Biochemist: The target is the bacterial monooxygenase ydhR. What kind of site does it offer this 88-residue minibinder?

Target sequence: MTQAFLYTEVHASVPFERVEWRSINPGIKQAPGFIRKTWLAGVGTHTIGGFYEFDTVENALAFAQGPFTEEARSQGATATTKIFDGDVVREASIDMGSPYHV

Starting binder sequence: SNEELEALLPDAEKKRLADLKEERELARLMMMYFAFDHYYGSKRARKSSGEGARKAAESLRAYRENRRKARRFSRQIRELLSAAGIPS

Computed backbone of the complex, before any changes:
């Protein structure tokens, strides 16, 4: 299977300390193919996001095109998603000490 | 511009406006995540009852609660701006 990473960000002036992530995390963990997520909080950029690992590019794409992005669009919010091939960078990432390819 | 007009508000009104906007943004952000949670929970719940159905219902309630909050804050922002003569 081709390991995939997904980067997300959404514009948010709200400090991450106010985000109820304990209520959010369980649902994200149920996404098909979800492996893990590191939450991201922008430094000086007013963004909240995530760096996700998925078991396949297909599942990462389905997540990125799913209801989170649709809801962000319906609100007129600024949101970005990018999907990355994890397998092609495996050796290079391991050499850099990445925990995602062990 | 409305941004320029808002900057001329008395300090107390500027703070109240900023607080309302922050609360609305938080509610909207939570809607984004609960919309996702409900969608996947609903799809899985149709095949197996019980815990999946319960979680999907909880997610929908949480989504709707935050939508009500966001709508309430939007109304309060409009009322504040209208009282100050700022188009909204």

Structural biologist: The site combines helices, strands and loops. It includes hydrophobic target residues such as Ile24, Trp39 and Phe68, along with charged Arg18 and Glu71. The starting binder meets it mainly through helix 2. All structures and binding outcomes here are computed predictions rather than measurements.

Biochemist: With that binder as the parent sequence, what does Ala35→Leu do?

Structural biologist: Predicted affinity falls, so alanine stays. Ala35, in helix 2, rests against the target's Glu71. Leucine may be too bulky there, but this variant cannot be placed reliably on the target, so its contacts are unknown.

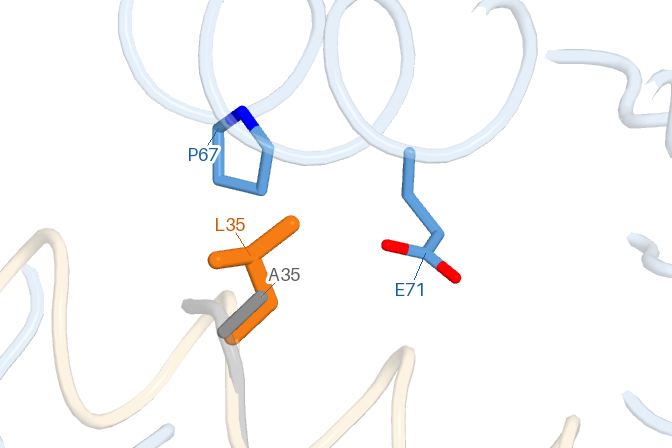
Ala35→Leu is shown near target Pro67 and Glu71, with the old side chain gray, the new one orange and target residues blue. Throughout, dashed lines are the polar contacts of just the one model drawn; the description keeps to bonds found in a majority of the models.

Biochemist: What about Glu23→Gln, in the same helix?

Structural biologist: That mutation is predicted to be deleterious and is dropped. Glu23 forms a salt bridge with target Arg18. Glutamine has a similar size but no charge, which probably explains the loss, although the variant yields no dependable binding geometry to inspect.

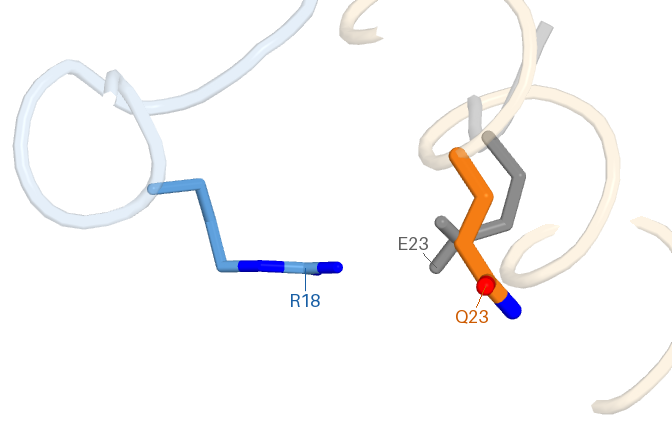
Glu23→Gln is shown beside target Arg18.

Biochemist: How does Glu25→Ala fare?

Structural biologist: Predicted affinity rises, and this becomes the parent sequence. Glu25 lies against the target loop at Ala12, Ser13 and Val14, hydrogen bonding to the backbone of Ser13 and Val14. Alanine only grazes Ser13, while binder Glu22 gains contact with target Val14 and Pro15. Perhaps those hydrogen bonds do not repay the cost of stripping water from a carboxylate.

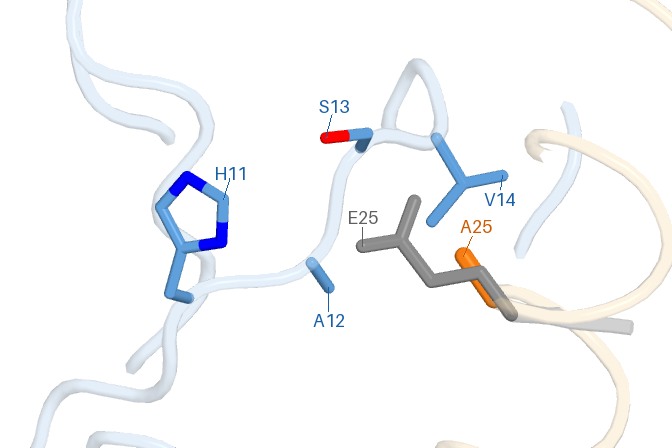
Glu25→Ala appears with target His11, Ala12, Ser13 and Val14.

Biochemist: And Glu22→Arg on that background?

Structural biologist: It is expected to be a much weaker binder, so glutamate is retained. Besides touching the loop, Glu22 makes a salt bridge with target Arg18. Reversing the charge plausibly turns attraction into repulsion, though the modeled placement is too uncertain to show it.

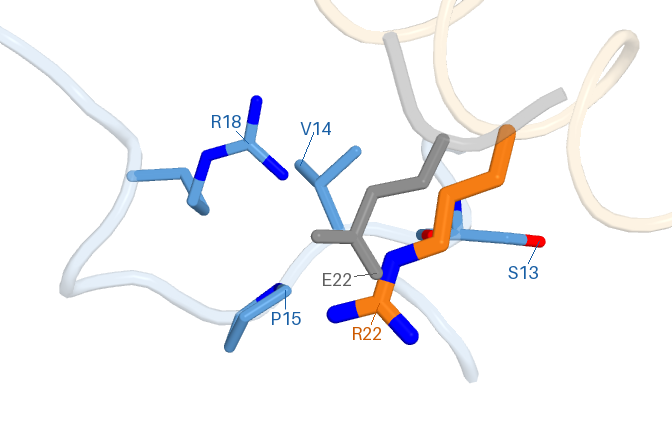
Glu22→Arg is drawn with target Ser13, Val14, Pro15 and Arg18.

Biochemist: Farther along helix 2, what happens with Phe36→Ser?

Structural biologist: This variant outperforms the parent sequence in silico and replaces it. Phenylalanine contacts target Gly27, Ile28, Ala31 and Phe63, whereas serine touches Phe68. Binder Asp37 now reaches target Gly27 and hydrogen bonds to its backbone, and binder Tyr40 meets target Phe63. Removing the ring may let these neighbors settle closer.

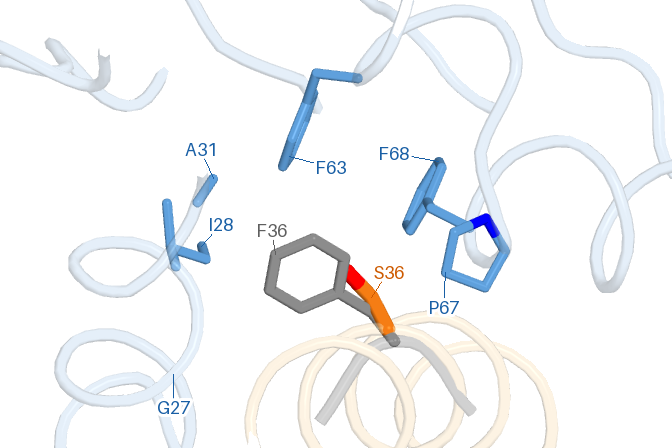
Phe36→Ser is shown among target Gly27, Ile28, Ala31, Phe63, Pro67 and Phe68.

Biochemist: What does Lys55→Ile do in helix 3?

Structural biologist: Predicted affinity rises sharply, and the mutation is carried forward. Lysine has no persistent contact with the target, but isoleucine lies against its Pro26, Gly27 and Gln30. A compact nonpolar side chain seems well suited to covering this helical patch.

Helix 2 adjusts too. Binder Met30 gains target Val19, and binder Phe34 and Asp37 gain target Ile24. Meanwhile, binder Glu22 leaves target Val14, binder Tyr33 leaves target Ile28, and Asp37 gives up its hydrogen bond to target Gly27.

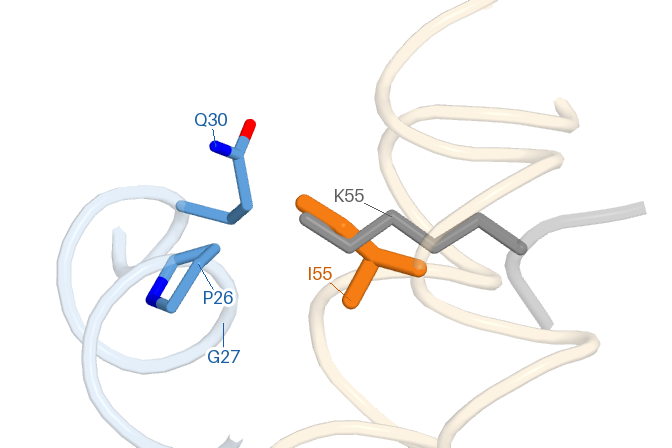
Lys55→Ile appears beside target Pro26, Gly27 and Gln30.

Biochemist: And Glu58→Asn, also in helix 3?

Structural biologist: It is predicted to be neutral, leaving the parent sequence unchanged. Neither side chain engages the target consistently, so this charge appears to matter little.

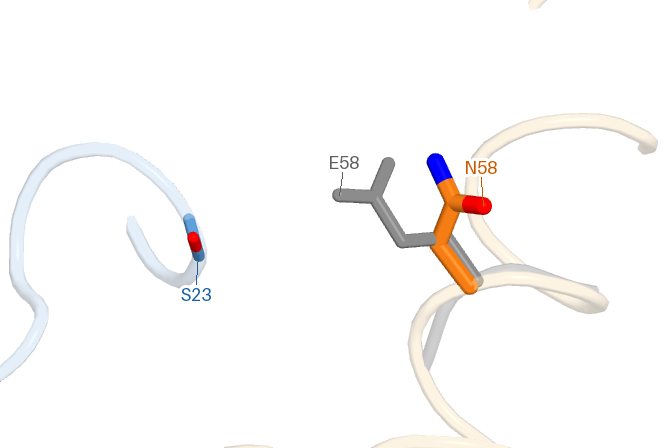
Glu58→Asn is drawn with target Ser23.

Biochemist: Returning to position 25, how does Ala25→Met compare?

Structural biologist: Predicted affinity is about the same, and alanine stays. Alanine just brushes target Ser13 and Val14, while methionine makes fuller contact with Ala12 and Val14. Binder Leu29 gains target Val10, but binder Glu22 and Leu26 lose target Pro15 and Val14, respectively. The gains and losses may cancel.

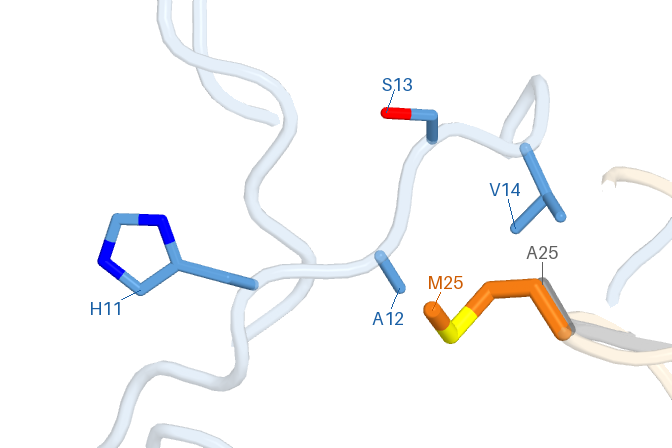
Ala25→Met is shown with target His11, Ala12, Ser13 and Val14.

Biochemist: What comes of Asp37→Phe?

Structural biologist: It is predicted to be strongly deleterious and is not kept. In the parent sequence, Asp37 sits against target Ile24 and Gly27 and hydrogen bonds to the backbone of Ile28. Phenylalanine touches the same residues but cannot make that bond. Despite some new contacts elsewhere, binder Leu29 loses target Ala12 and Ile48, and binder Met30 loses target Val19. The ring probably both removes a polar anchor and disturbs packing along helix 2.

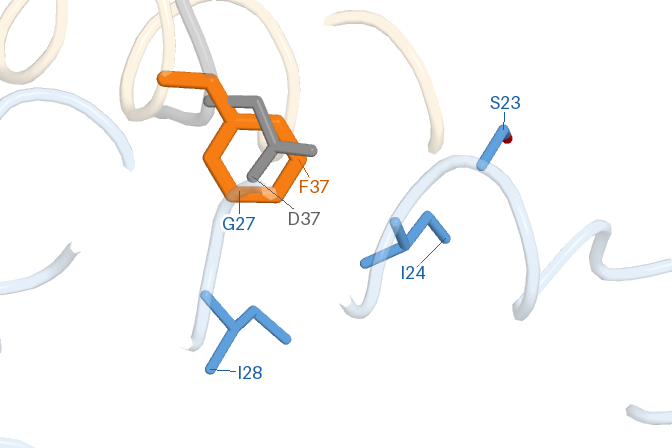
Asp37→Phe appears with target Ser23, Ile24, Gly27 and Ile28.

Biochemist: How about Tyr33→Phe?

Structural biologist: It matches the parent sequence in silico, so tyrosine remains. Either ring nestles among target Ile24, Trp39 and Phe68. That suggests this hydrophobic cluster has little use for the hydroxyl.

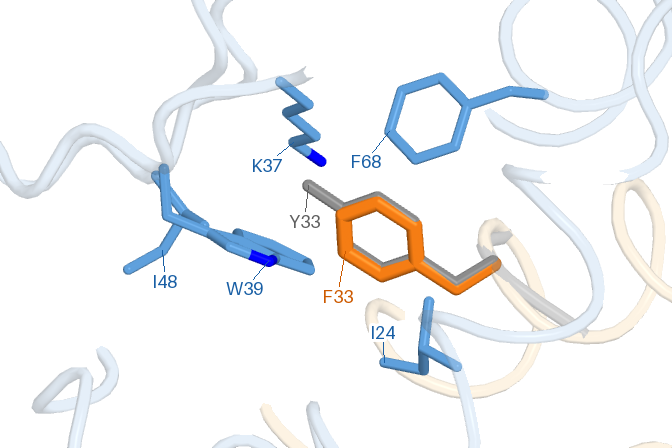
Tyr33→Phe is shown among target Ile24, Lys37, Trp39, Ile48 and Phe68.

Biochemist: What is the outcome for Glu23→Asp?

Structural biologist: The variant is expected to bind about as well, and is not adopted. Aspartate is shorter but preserves the salt bridge to target Arg18. Taken with the glutamine result, this implies that charge matters more than reach here.

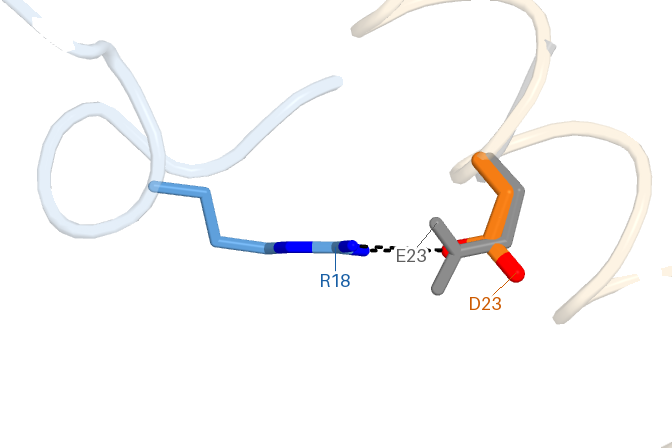
Glu23→Asp is drawn beside target Arg18.

Biochemist: And Arg44→Ser, toward the far end of helix 2?

Structural biologist: Predicted affinity holds steady, and arginine stays. Arginine leans on target Gln30, whereas serine hydrogen bonds to it. One interaction apparently substitutes for the other.

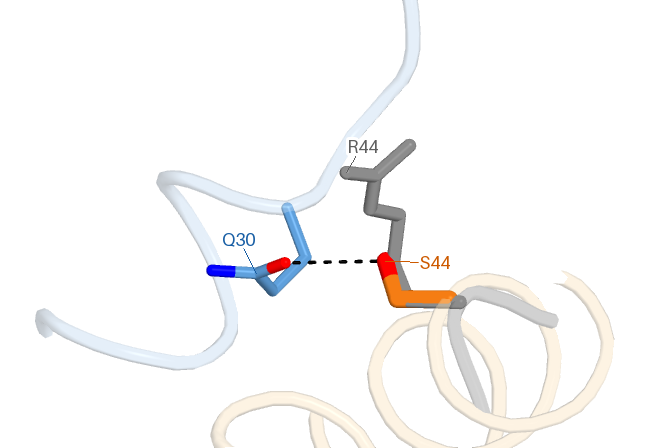
Arg44→Ser appears next to target Gln30.

Biochemist: What happens with Ile55→Trp?

Structural biologist: This variant underperforms in silico, so isoleucine is kept. Tryptophan still touches target Pro26 but loses the contacts with Gly27 and Gln30. Its broad, rigid ring probably fits the patch less closely, so shape seems to count alongside hydrophobicity.

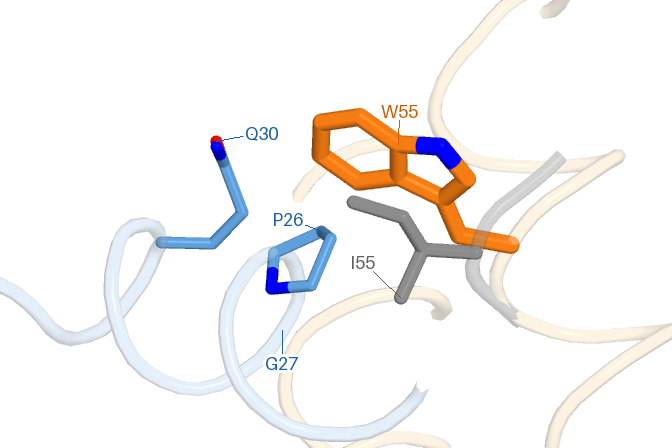
Ile55→Trp is shown with target Pro26, Gly27 and Gln30.

Biochemist: How does Arg44→Lys fare?

Structural biologist: The mutation is predicted to be neutral and is left out. Lysine keeps both the positive charge and the contact with target Gln30. Since serine is also tolerated, the position appears undemanding.

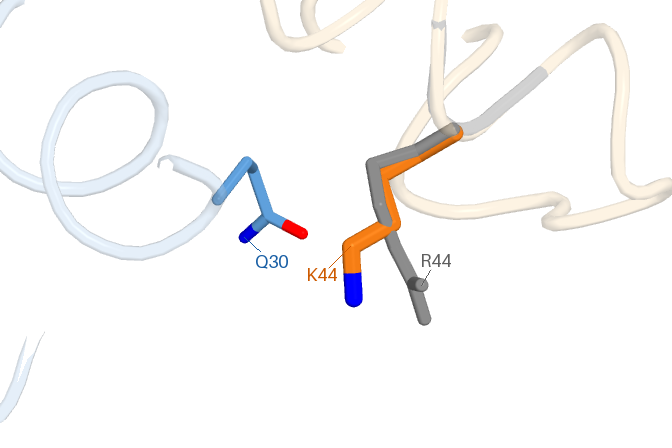
Arg44→Lys is drawn beside target Gln30.

Biochemist: What about Leu29→Ser?

Structural biologist: Predicted affinity falls steeply, and the parent sequence stands. From helix 2, Leu29 reaches target Ala12 and the strand residue Ile48. Serine only skims target Val10 and Ala12, and the binder shifts position. Binder Glu22 loses target Pro15, while binder Arg28 moves onto target Gly76 and Ala77 and changes its hydrogen bonding with Gln75. Leucine likely provides a hydrophobic anchor that a small polar residue cannot replace.

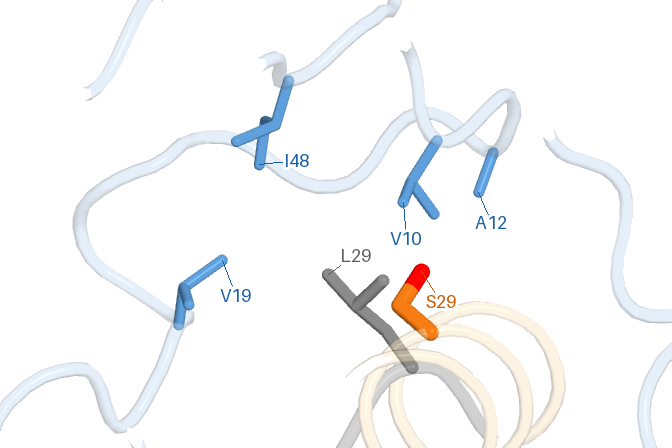
Leu29→Ser appears among target Val10, Ala12, Val19 and Ile48.

Biochemist: What does Asp37→Ile do?

Structural biologist: The variant is expected to be a weaker binder, so aspartate stays. Isoleucine maintains contact with target Ile24 and Gly27 but lacks the hydrogen bond to the Ile28 backbone. Some contacts form elsewhere, yet binder Phe34, Tyr40 and Ile55 lose target Ile24, Pro67 and Pro26, respectively. Both nonpolar replacements fare worse, which supports a role for aspartate's polar interaction.

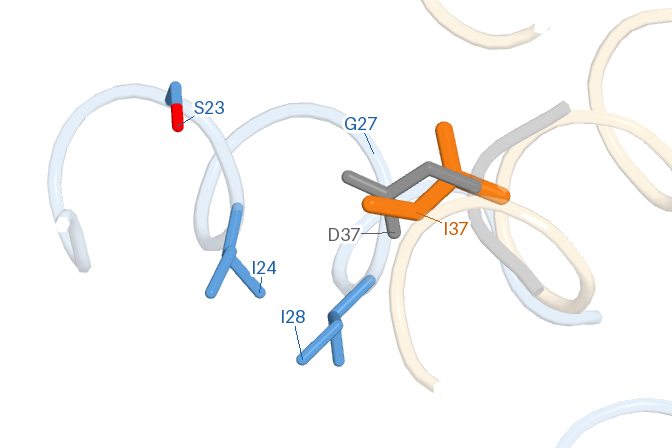
Asp37→Ile is shown with target Ser23, Ile24, Gly27 and Ile28.

Biochemist: And Ala25→Val?

Structural biologist: It is level with the parent sequence in silico and is not carried forward. Valine sits against target Ala12 and Val14, engaging the loop more than alanine does, but binder Glu22 loses target Pro15. As with methionine, extra bulk brings no predicted gain. Glutamate's drawback here therefore seems to be charge rather than size.

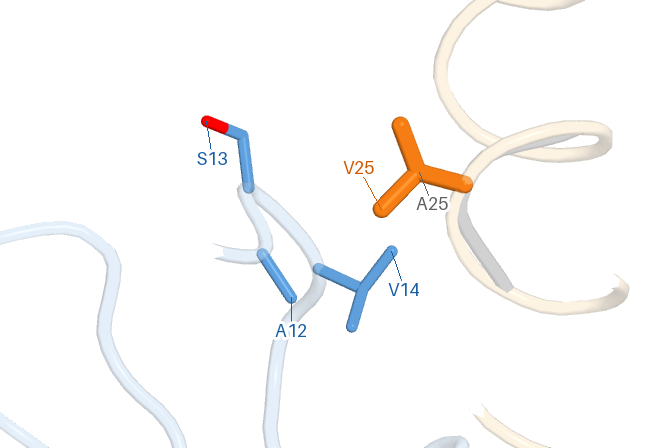
Ala25→Val is drawn with target Ala12, Ser13 and Val14.

Biochemist: How does Leu26→Val compare?

Structural biologist: Predicted affinity hardly moves, and leucine remains. Both side chains contact target Val14 and Arg18, and with valine, binder Leu29 also reaches target Val14. The smaller hydrophobic residue appears sufficient.

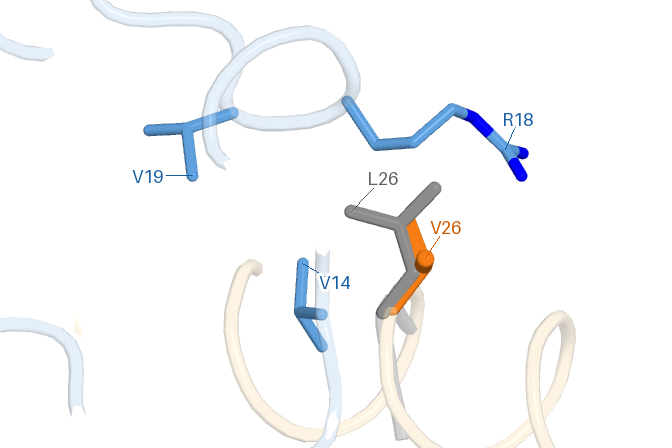
Leu26→Val appears beside target Val14, Arg18 and Val19.

Biochemist: Which design is best overall?

Structural biologist: The one carrying Glu25→Ala, Phe36→Ser and Lys55→Ile. It is expected to be a much stronger binder than the starting design, and its interface is modeled with confidence.

Final binder sequence: SNEELEALLPDAEKKRLADLKEERALARLMMMYFASDHYYGSKRARKSSGEGARIAAESLRAYRENRRKARRFSRQIRELLSAAGIPS

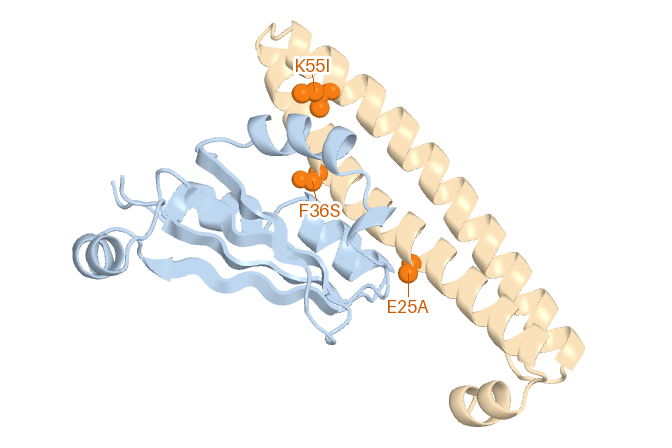
The final complex shows the target in pale blue and the binder in pale orange, with side chains that differ from the start as orange spheres.

Biochemist: So what does this target want from a binder?

Structural biologist: The predictions favor a helix with a hydrophobic center and well-placed polar groups. On the binder, that means acidic residues at 22 and 23 facing target Arg18, leucine at 29, an aromatic ring at 33, and aspartate at 37 to bond with the target backbone. Leucine or valine serves at 26, and isoleucine at 55 extends the interface onto helix 3. Binder Met30, Met32, Phe34 and Tyr40 add packing, while Arg28 and Tyr63 hydrogen bond to target Gln75 and Glu71, respectively, though no variant tests these positions.

The predictions also favor small residues at binder positions 35 and 36 and an uncharged one at 25, while 44 and 58 tolerate the changes tried. They argue against removing or reversing the negative charges near target Arg18, putting a small polar residue at 29, making 37 nonpolar, or placing a ring as large as tryptophan's at 55.